Side-chain replacements in a nanobody against AlpA

The target is the prophage CP4-57 regulatory protein AlpA from Paenibacillus: MKFSITKCTELAHEARGEVGECILSLIDEIRILREQVAASPSYPKLVGSAEVSEILGIDRRNMHHKRKTKGFPDPVLVIKSGPLWIEDAIIEFRDESDDRRRKDEDK

The starting nanobody, numbered sequentially along its chain, is: EVQLVESGGGLVQTGDSLRLSCAASGSPIRYFALAWFRQAPGKQRELVARVTARENTKYADFAKVRFTISRDTAKQTVYLQMSSLRPEDTAVYYCAVRISDRYYWGQGTQVTVSS

This is the structural model for those sequences.
């Protein structure tokens, strides 16, 4: 069953009592959280070197060599704690690398 | 919240061309990979074409020669140009955007190709 605020509100009123009130409280909290998310900027998520290494499945100590790989994304911002990348650019790089490996294995 | 709305589907004859459009709102699409998928009745949804934020494209084998994915990020729109349509191309076509490793889907537009 897909989540529906309308359907869940109807079920909460049918349940009555503490269960109904609990469900209504959860629905209200979800509505508030959705408003907070909607108010956030719709720009891409930024990640640092630690998260990049996690996405790529490599040891953090190998990041320096990995960054020299052809097609590795440039950071969009460099701050005192290090470079920041667009998360989705790293994901695209990961996927392109995986596609290249699969082609080689099919040879 | 990203929203995708497909248009341009319809009933066409074998050999015809058709251009699908997908209007995006809620997020700037220039940062993300965009794709078209299709699903025929009783079959699994399958990739038709994908374009990355860096403009790299990937096509399913059946689409490589006949279909072209493109985008206009200033207009927040992605396109699928379909040529030499065949009855086996009959399906609901879905626009999709990938954000943080998750696909977000439009409602789909029906394409029906008669012989």
């Amino acid at each position: 069953m897909k989540f529906s605020i309308t359907k869940c509100t109807e079920l909460a009123h049918e349940a009555r009592g503490e269960v109904g009130e609990c469900i209504l409280s959860l629905i209200d909290e979800i509505r508030i959280l959705r408003e907070q998310v909607a108010a956030s900027p719709s720009y891409p998520k930024l990640v640092g070197s630690a998260e990049v290494s996690e996405i790529l499945g490599i040891d953090r100590r190998n990041m320096h060599h990995k960054r020299k790989t052809k097609g590795f994304p440039d950071p969009v911002l460099v701050i005192k704690s290090g470079p920041l990348w667009i998360e989705d650019a790293i994901i695209e790089f990961r996927d392109e690398s995986d596609d290249r490996r699969r082609k080689d294995e099919d040879k | 919240e990203v929203q995708l709305v497909e248009s341009g589907g319809g009933l066409v004859q074998t050999g015809d061309s058709l251009r699908l459009s997908c209007a995006a709102s809620g997020s700037p699409i220039r940062y993300f990979a965009l794709a078209w998928f299709r699903q025929a009745p009783g079959k699994q949804r399958e990739l038709v074409a994908r374009v990355t934020a860096r403009e790299n494209t990937k096509y399913a084998d059946f689409a490589k020669v006949r279909f072209t994915i493109s985008r206009d990020t200033a207009k927040q729109t992605v396109y699928l140009q379909m040529s030499s349509l065949r009855p086996e191309d009959t399906a609901v076509y879905y626009c999709a955007v990938r954000i943080s490793d998750r696909y977000y889907w439009g409602q789909g537009t029906q394409v029906t190709v008669s012989s």

All structures and binding effects here are model predictions, and experiments might show otherwise.

Is the target predicted to be bound less tightly after p.Pro28Leu and p.Asn56Tyr, where the binder's Pro28 in CDR1 rests on target Ser42 and its Asn56 in CDR2 hydrogen-bonds to target Glu96? No, far more tightly, the model predicts. Leu28 reaches across target Ser42, Tyr43 and Pro44, while Tyr56 lies against Glu96. Broader packing may explain the gain, though neither replacement can be credited alone. This candidate becomes the parent sequence.

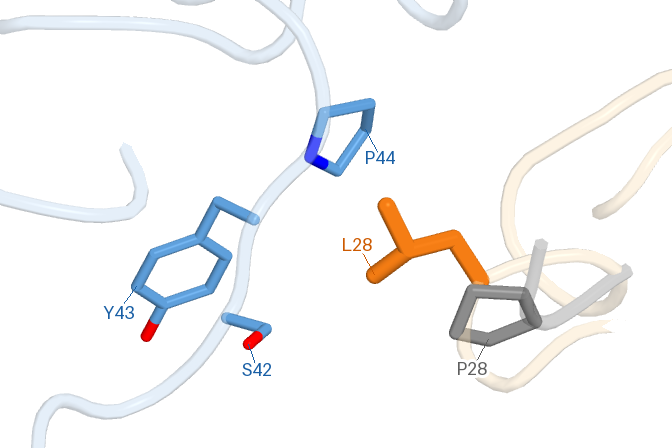
Binder p.Pro28Leu beside target Ser42, Tyr43 and Pro44, with the old side chain gray, the new one orange and target residues blue. In every panel, a dashed line is a polar contact in that particular model; the description keeps to bonds found in a majority of the models.

Does pairing p.Thr52Val with p.Tyr56Met cost anything, given that these CDR2 residues lie against target Glu92 and Glu96, respectively? Yes, much predicted binding is lost, and no reliable pose emerges. Both replacements remove a hydroxyl, which may suit this acidic helix poorly. The parent sequence stays.

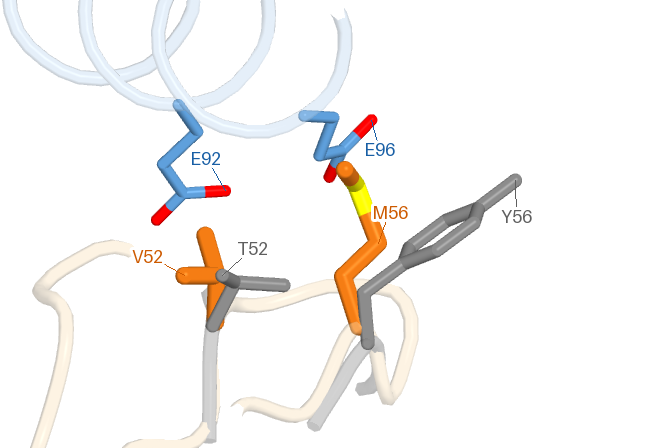
Overlay of p.Thr52Val and p.Tyr56Met near target Glu92 and Glu96.

Does modelled binding get worse or better with p.Leu28Val and p.Ala33Gln, where Leu28 covers target Ser42 to Pro44 and Ala33, also in CDR1, grazes target Glu92? Much worse, by prediction, with the binder's placement uncertain. Valine may lack reach, or glutamine may need more room than alanine leaves. Neither is kept.

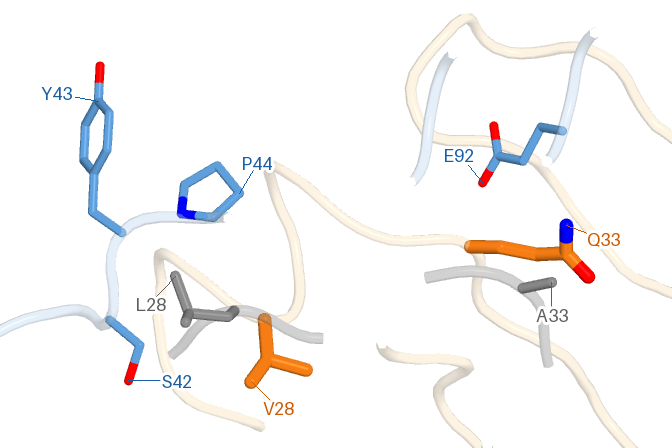
Overlay of p.Leu28Val and p.Ala33Gln near target Ser42, Tyr43, Pro44 and Glu92.

In CDR2, Ala53 hydrogen-bonds through its backbone to target Glu92, and Lys58 forms a salt bridge with target Asp99 near the like-charged target Arg102. Do p.Ala53Ser and p.Lys58Tyr weaken or strengthen the predicted association? They strengthen it in the model. Ser53 keeps the backbone bond and adds a side-chain bond to Glu92, while Tyr58 packs against Asp99. The extra bond and relief from repulsion plausibly outweigh the lost salt bridge. Both join the parent sequence.

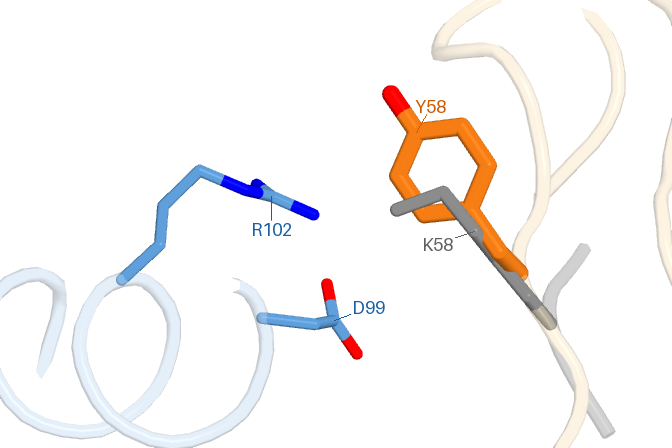
Binder p.Lys58Tyr beside target Asp99 and Arg102.

How should p.Tyr31Asn with p.Tyr58Arg be classified, when Tyr31 in CDR1 contacts target Tyr43, Pro44 and Ile86, and Tyr58 contacts target Asp99? As strongly affinity-reducing, computationally. Asn31 retains only Pro44, and Arg58 bridges to Asp99 but presses against target Arg102. Lost nonpolar contact and charge repulsion could both contribute, and the pair is dropped.

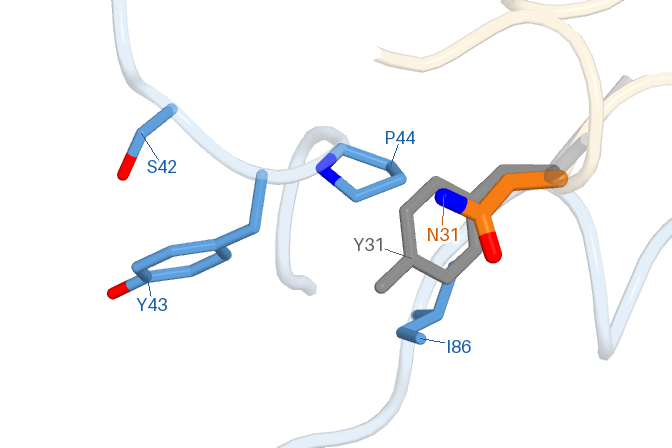
Binder p.Tyr31Asn beside target Ser42, Tyr43, Pro44 and Ile86.

Ser100 in CDR3 hydrogen-bonds to target Glu87 and, through its backbone, to Asp88. Which is predicted to bind more tightly, the p.Ser100Val candidate or the parent sequence? The parent, by a wide predicted margin, so it stays. The candidate has no dependable pose. Valine's side chain cannot bond to Glu87, and its branch probably fits poorly beside the two acids.

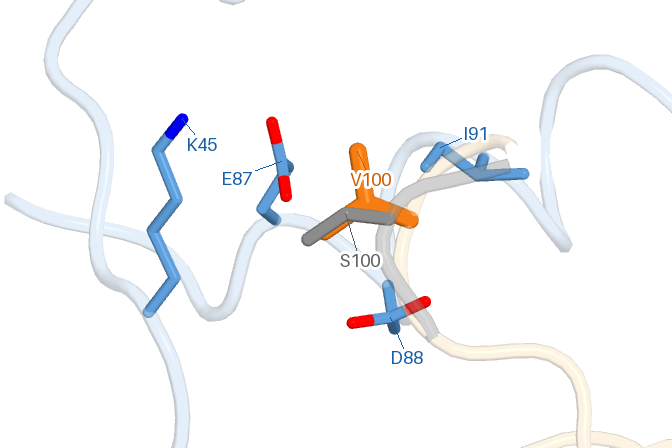
Overlay of p.Ser100Val near target Lys45, Glu87, Asp88 and Ile91.

Will computed binding be looser after p.Ala33Asn and p.Arg50His, where Ala33 now makes a backbone hydrogen bond to target Glu92 and Arg50 in CDR2 brushes target Asp95? Yes, far looser in the model, which cannot place the binder with confidence. Asparagine may crowd Glu92, while histidine gives up most of the positive charge facing an acidic surface. Both are discarded.

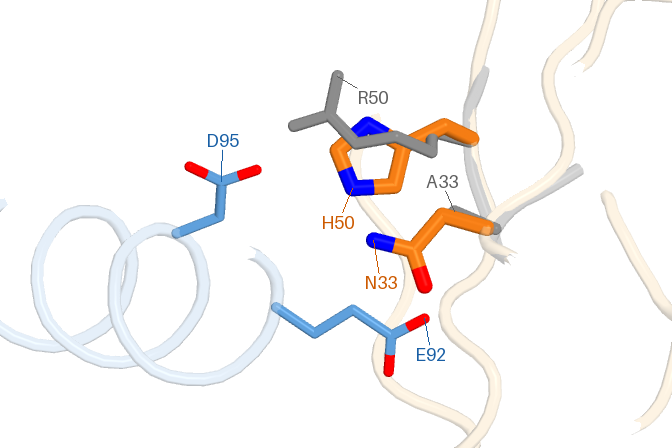
Overlay of p.Ala33Asn and p.Arg50His near target Glu92 and Asp95.

Is there a cost to p.Tyr31Phe with p.Ile99Leu, given that Tyr31 sits on target Tyr43, Pro44 and Ile86, and Ile99 in CDR3 only skims target Asp88? Yes, a large predicted one, with no trustworthy pose. The known contacts do not explain such a loss from two conservative replacements. The parent sequence stands.

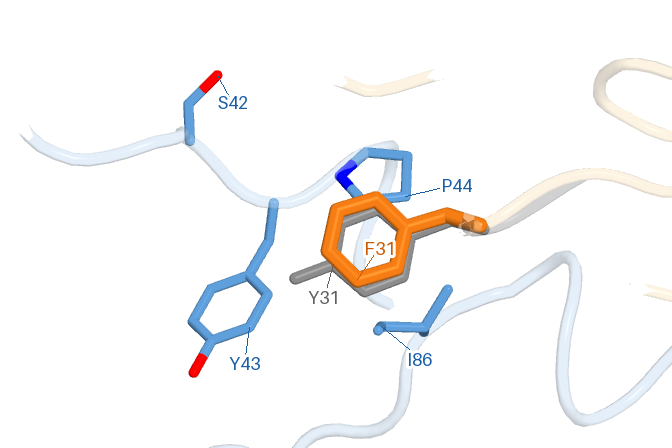
Overlay of p.Tyr31Phe near target Ser42, Tyr43, Pro44 and Ile86.

Does p.Tyr31Leu alone, replacing the ring that meets target Tyr43, Pro44 and Ile86, make predicted binding worse or better? Worse, most likely, according to the model. Leu31 keeps Pro44 and Ile86 but loses Tyr43. Binder Ile99 and Tyr104 gain contacts along target Ala39 to Pro41, while binder Arg54 loses its bond to target Gly71. Leucine seems to fill the ring's place only partly, so tyrosine stays.

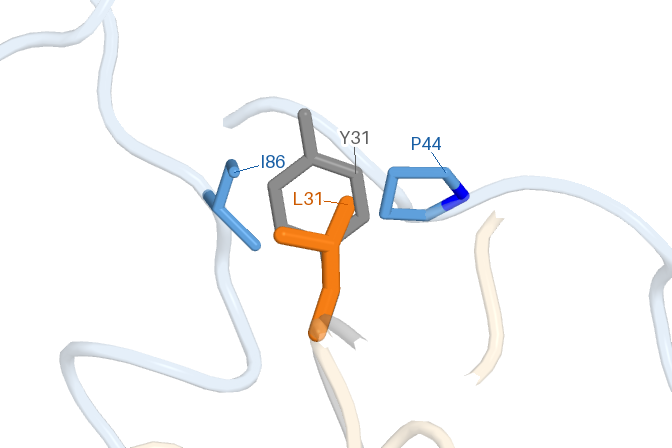
Overlay of p.Tyr31Leu near target Pro44 and Ile86.

Phe32 in CDR1 lies on target Pro44 and Asp88, while Asp101 in CDR3 touches target Ile91 and forms a salt bridge with Arg94. Do p.Phe32Val and p.Asp101Gln weaken or strengthen the modelled association? They are predicted to weaken it greatly, leaving the pose unresolved. Losing either the ring or the charge pair could be responsible. Neither replacement goes forward.

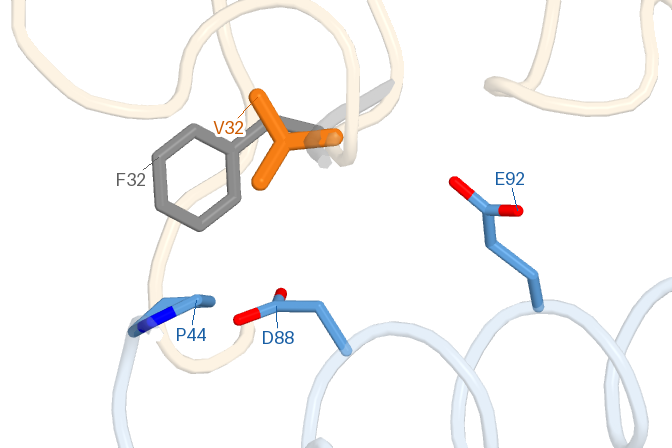
Overlay of p.Phe32Val near target Pro44, Asp88 and Glu92.

Is p.Tyr31Asn with p.Arg54Lys expected to be affinity-enhancing, affinity-reducing or neutral? Tyr31 covers target Tyr43, Pro44 and Ile86, and Arg54 in CDR2 bonds to the target's Gly71 backbone and Glu96. The pair is modelled as sharply affinity-reducing and is set aside. Both new side chains make only glancing contacts, although binder Arg98 gains target Ile91. Lysine keeps the charge but may lack arginine's reach and bonding geometry.

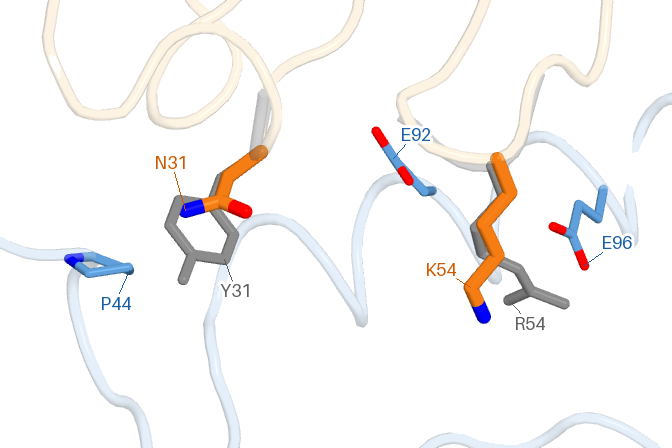
Overlay of p.Tyr31Asn and p.Arg54Lys near target Pro44, Glu92 and Glu96.

Which is expected to bind more tightly, the parent sequence, with Tyr31 on target Tyr43, Pro44 and Ile86 and Thr52 on target Glu92, or a candidate carrying p.Tyr31Gln and p.Thr52Tyr? The model favors the parent by far, so it remains in place. The candidate finds no convincing pose. Glutamine offers less nonpolar surface, and tyrosine may be too bulky beside Glu92.

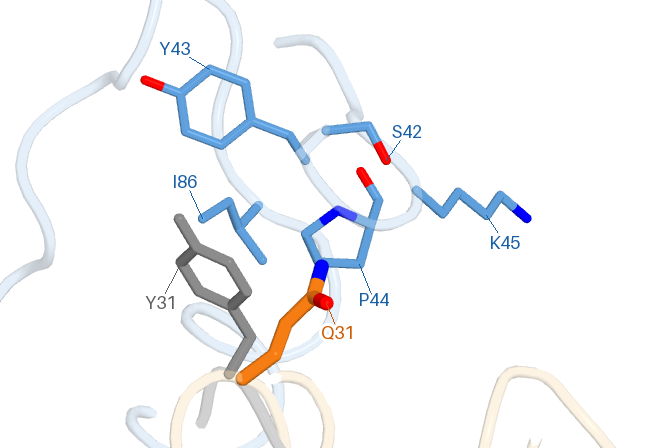
Overlay of p.Tyr31Gln near target Ser42, Tyr43, Pro44, Lys45 and Ile86.

Is the target expected to be held less tightly after p.Tyr31Val and p.Ile99Met, which alter the same Tyr31 contacts and Ile99's faint touch on target Asp88? Yes, much less tightly by prediction, so both are dropped. Val31 keeps only target Pro44. Met99 meets target Pro41 and binder Tyr104 meets Ala39 to Pro41, but these additions apparently fail to compensate.

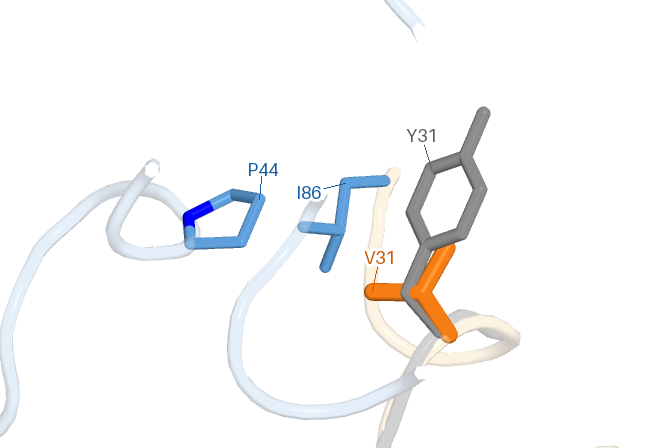
Overlay of p.Tyr31Val near target Pro44 and Ile86.

Do p.Leu28Phe and p.Arg54Pro cost anything, where Leu28 spans target Ser42 to Pro44 and Arg54 links target Gly71 and Glu96? Yes, computed binding falls steeply and the pose becomes uncertain. Proline cannot form the salt bridge and may distort CDR2, which obscures whether phenylalanine fits. The parent sequence is unchanged.

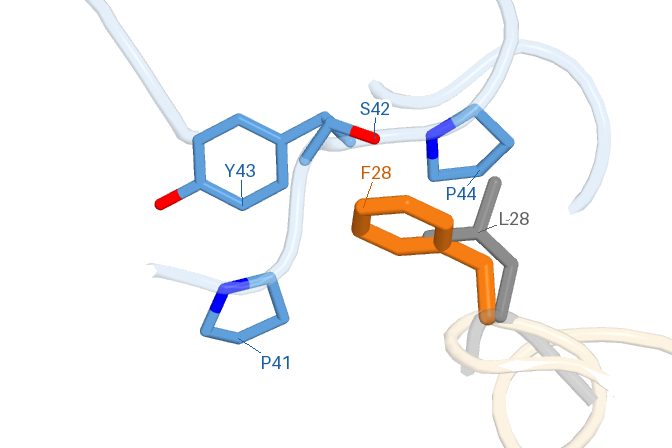
Overlay of p.Leu28Phe near target Pro41, Ser42, Tyr43 and Pro44.

Is predicted binding worse or better with the reversions p.Leu28Pro and p.Tyr58Lys, which remove side chains lying on target Ser42 to Pro44 and on Asp99? Much worse, the model suggests. Pro28 scarcely reaches Ser42. Binder Lys58 and Arg50 both form salt bridges with Asp99, but binder Tyr56 loses the packing and hydrogen bond it has acquired there. Charge pairs seem a poor exchange for these contacts, and both reversions are rejected.

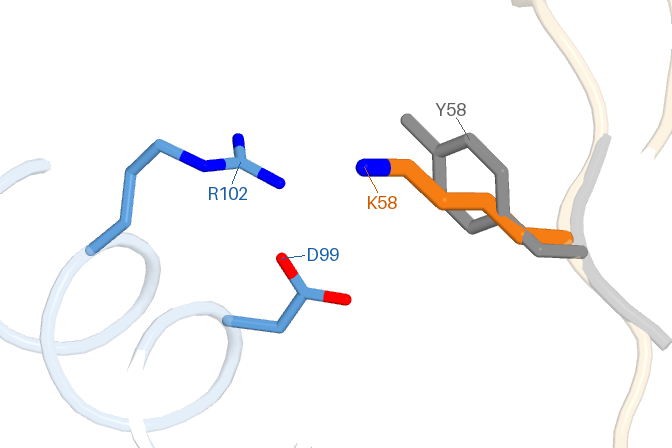
Overlay of p.Tyr58Lys near target Asp99 and Arg102.

With Ser53 hydrogen-bonded to target Glu92 and Tyr58 against target Asp99, do p.Ser53Tyr and p.Tyr58His weaken or strengthen the computed association? They weaken it severely in the prediction, and no pose is credible. A large ring probably cannot reproduce serine's close bond, and histidine offers less packing surface. Neither is retained.

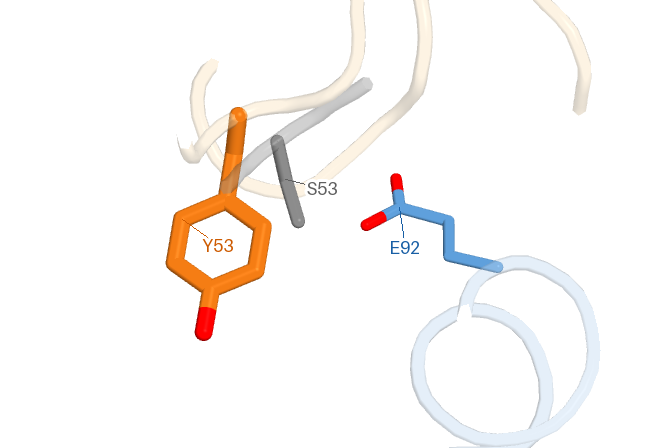
Overlay of p.Ser53Tyr near target Glu92.

How does p.Thr52Ser, which trims a methyl group from a side chain resting on target Glu92, classify? As affinity-enhancing in the model. Ser52 still touches Glu92, and binder Arg54 loses its bond to target Gly71, so the contacts do not explain the gain. A smaller residue may simply fit more easily. This candidate becomes the parent sequence.

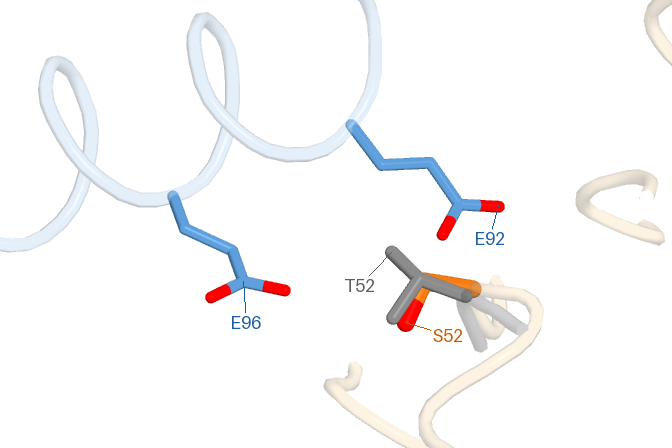
Binder p.Thr52Ser beside target Glu92 and Glu96.

Which is predicted to bind more tightly, the p.Ser100Lys candidate or the parent sequence, whose Ser100 bonds to target Glu87 and Asp88? The parent, by a large computed margin, and it stays. The candidate cannot be placed reliably despite its complementary charge. As with valine, the site seems to need serine's small size and hydroxyl.

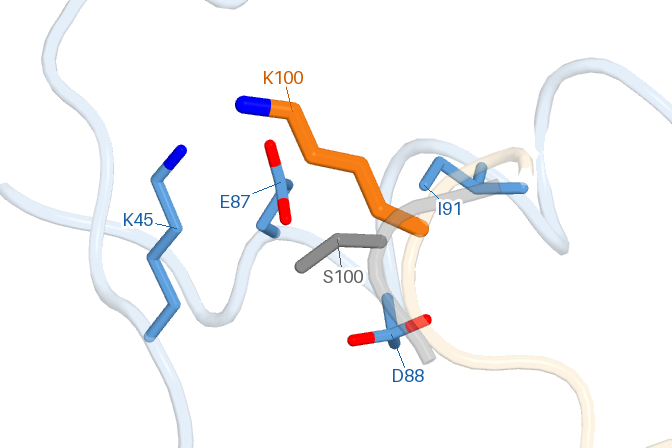
Overlay of p.Ser100Lys near target Lys45, Glu87, Asp88 and Ile91.

Is binding expected to loosen after p.Ser53Ala and p.Tyr56Asn, where Ser53 bonds to target Glu92 and Tyr56 lies along target Glu96 and Asp99, hydrogen-bonding to the latter? Yes, the model predicts it will. Ala53 keeps only the backbone bond, and Asn56 bonds to Glu96 but misses Asp99. Binder Arg54 regains target Gly71, while binder Ala33 loses its bond to Glu92. The lost contacts probably outweigh the regained ones, and the pair is dropped.

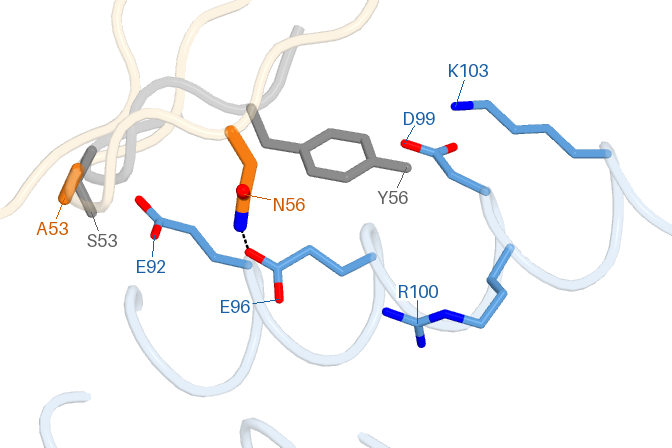
Binder p.Ser53Ala and p.Tyr56Asn beside target Glu92, Glu96, Asp99, Arg100 and Lys103.

The best design carries p.Pro28Leu, p.Thr52Ser, p.Ala53Ser, p.Asn56Tyr and p.Lys58Tyr. It has a confidently modelled interface and is predicted to bind far better than the start: EVQLVESGGGLVQTGDSLRLSCAASGSLIRYFALAWFRQAPGKQRELVARVSSREYTYYADFAKVRFTISRDTAKQTVYLQMSSLRPEDTAVYYCAVRISDRYYWGQGTQVTVSS

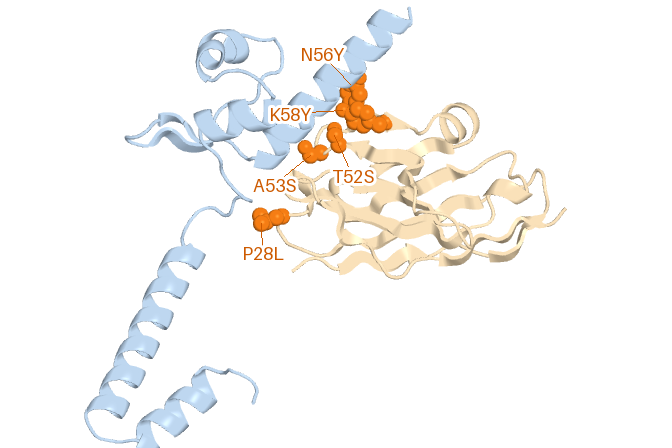
The final complex, with the target pale blue, the binder pale orange and side chains that differ from the start as orange spheres.

What does this target want from a binder? The predictions favor nonpolar cover for its Ser42 to Pro44 loop and Ile86, supplied by binder Leu28, Tyr31 and Phe32. Around target Glu92 they favor small residues, namely Ala33, Ser52 and Ser53. Further along that helix, binder Tyr56 and Tyr58 combine packing with hydrogen bonds across target Asp95, Glu96 and Asp99. Binder Ser100 bonds to target Glu87 and Asp88, and salt bridges join binder Arg50 and Arg98 to Asp95, Arg54 to Glu96, and Asp101 to Arg94.

The predictions argue against shrinking Tyr31, enlarging the small residues beside Glu92, replacing Ser100 with valine or lysine, and placing a positive charge at binder position 58, near target Arg102. Only the effects of p.Tyr31Leu, p.Thr52Ser and the Ser100 replacements are seen in isolation, so the other preferences are less certain.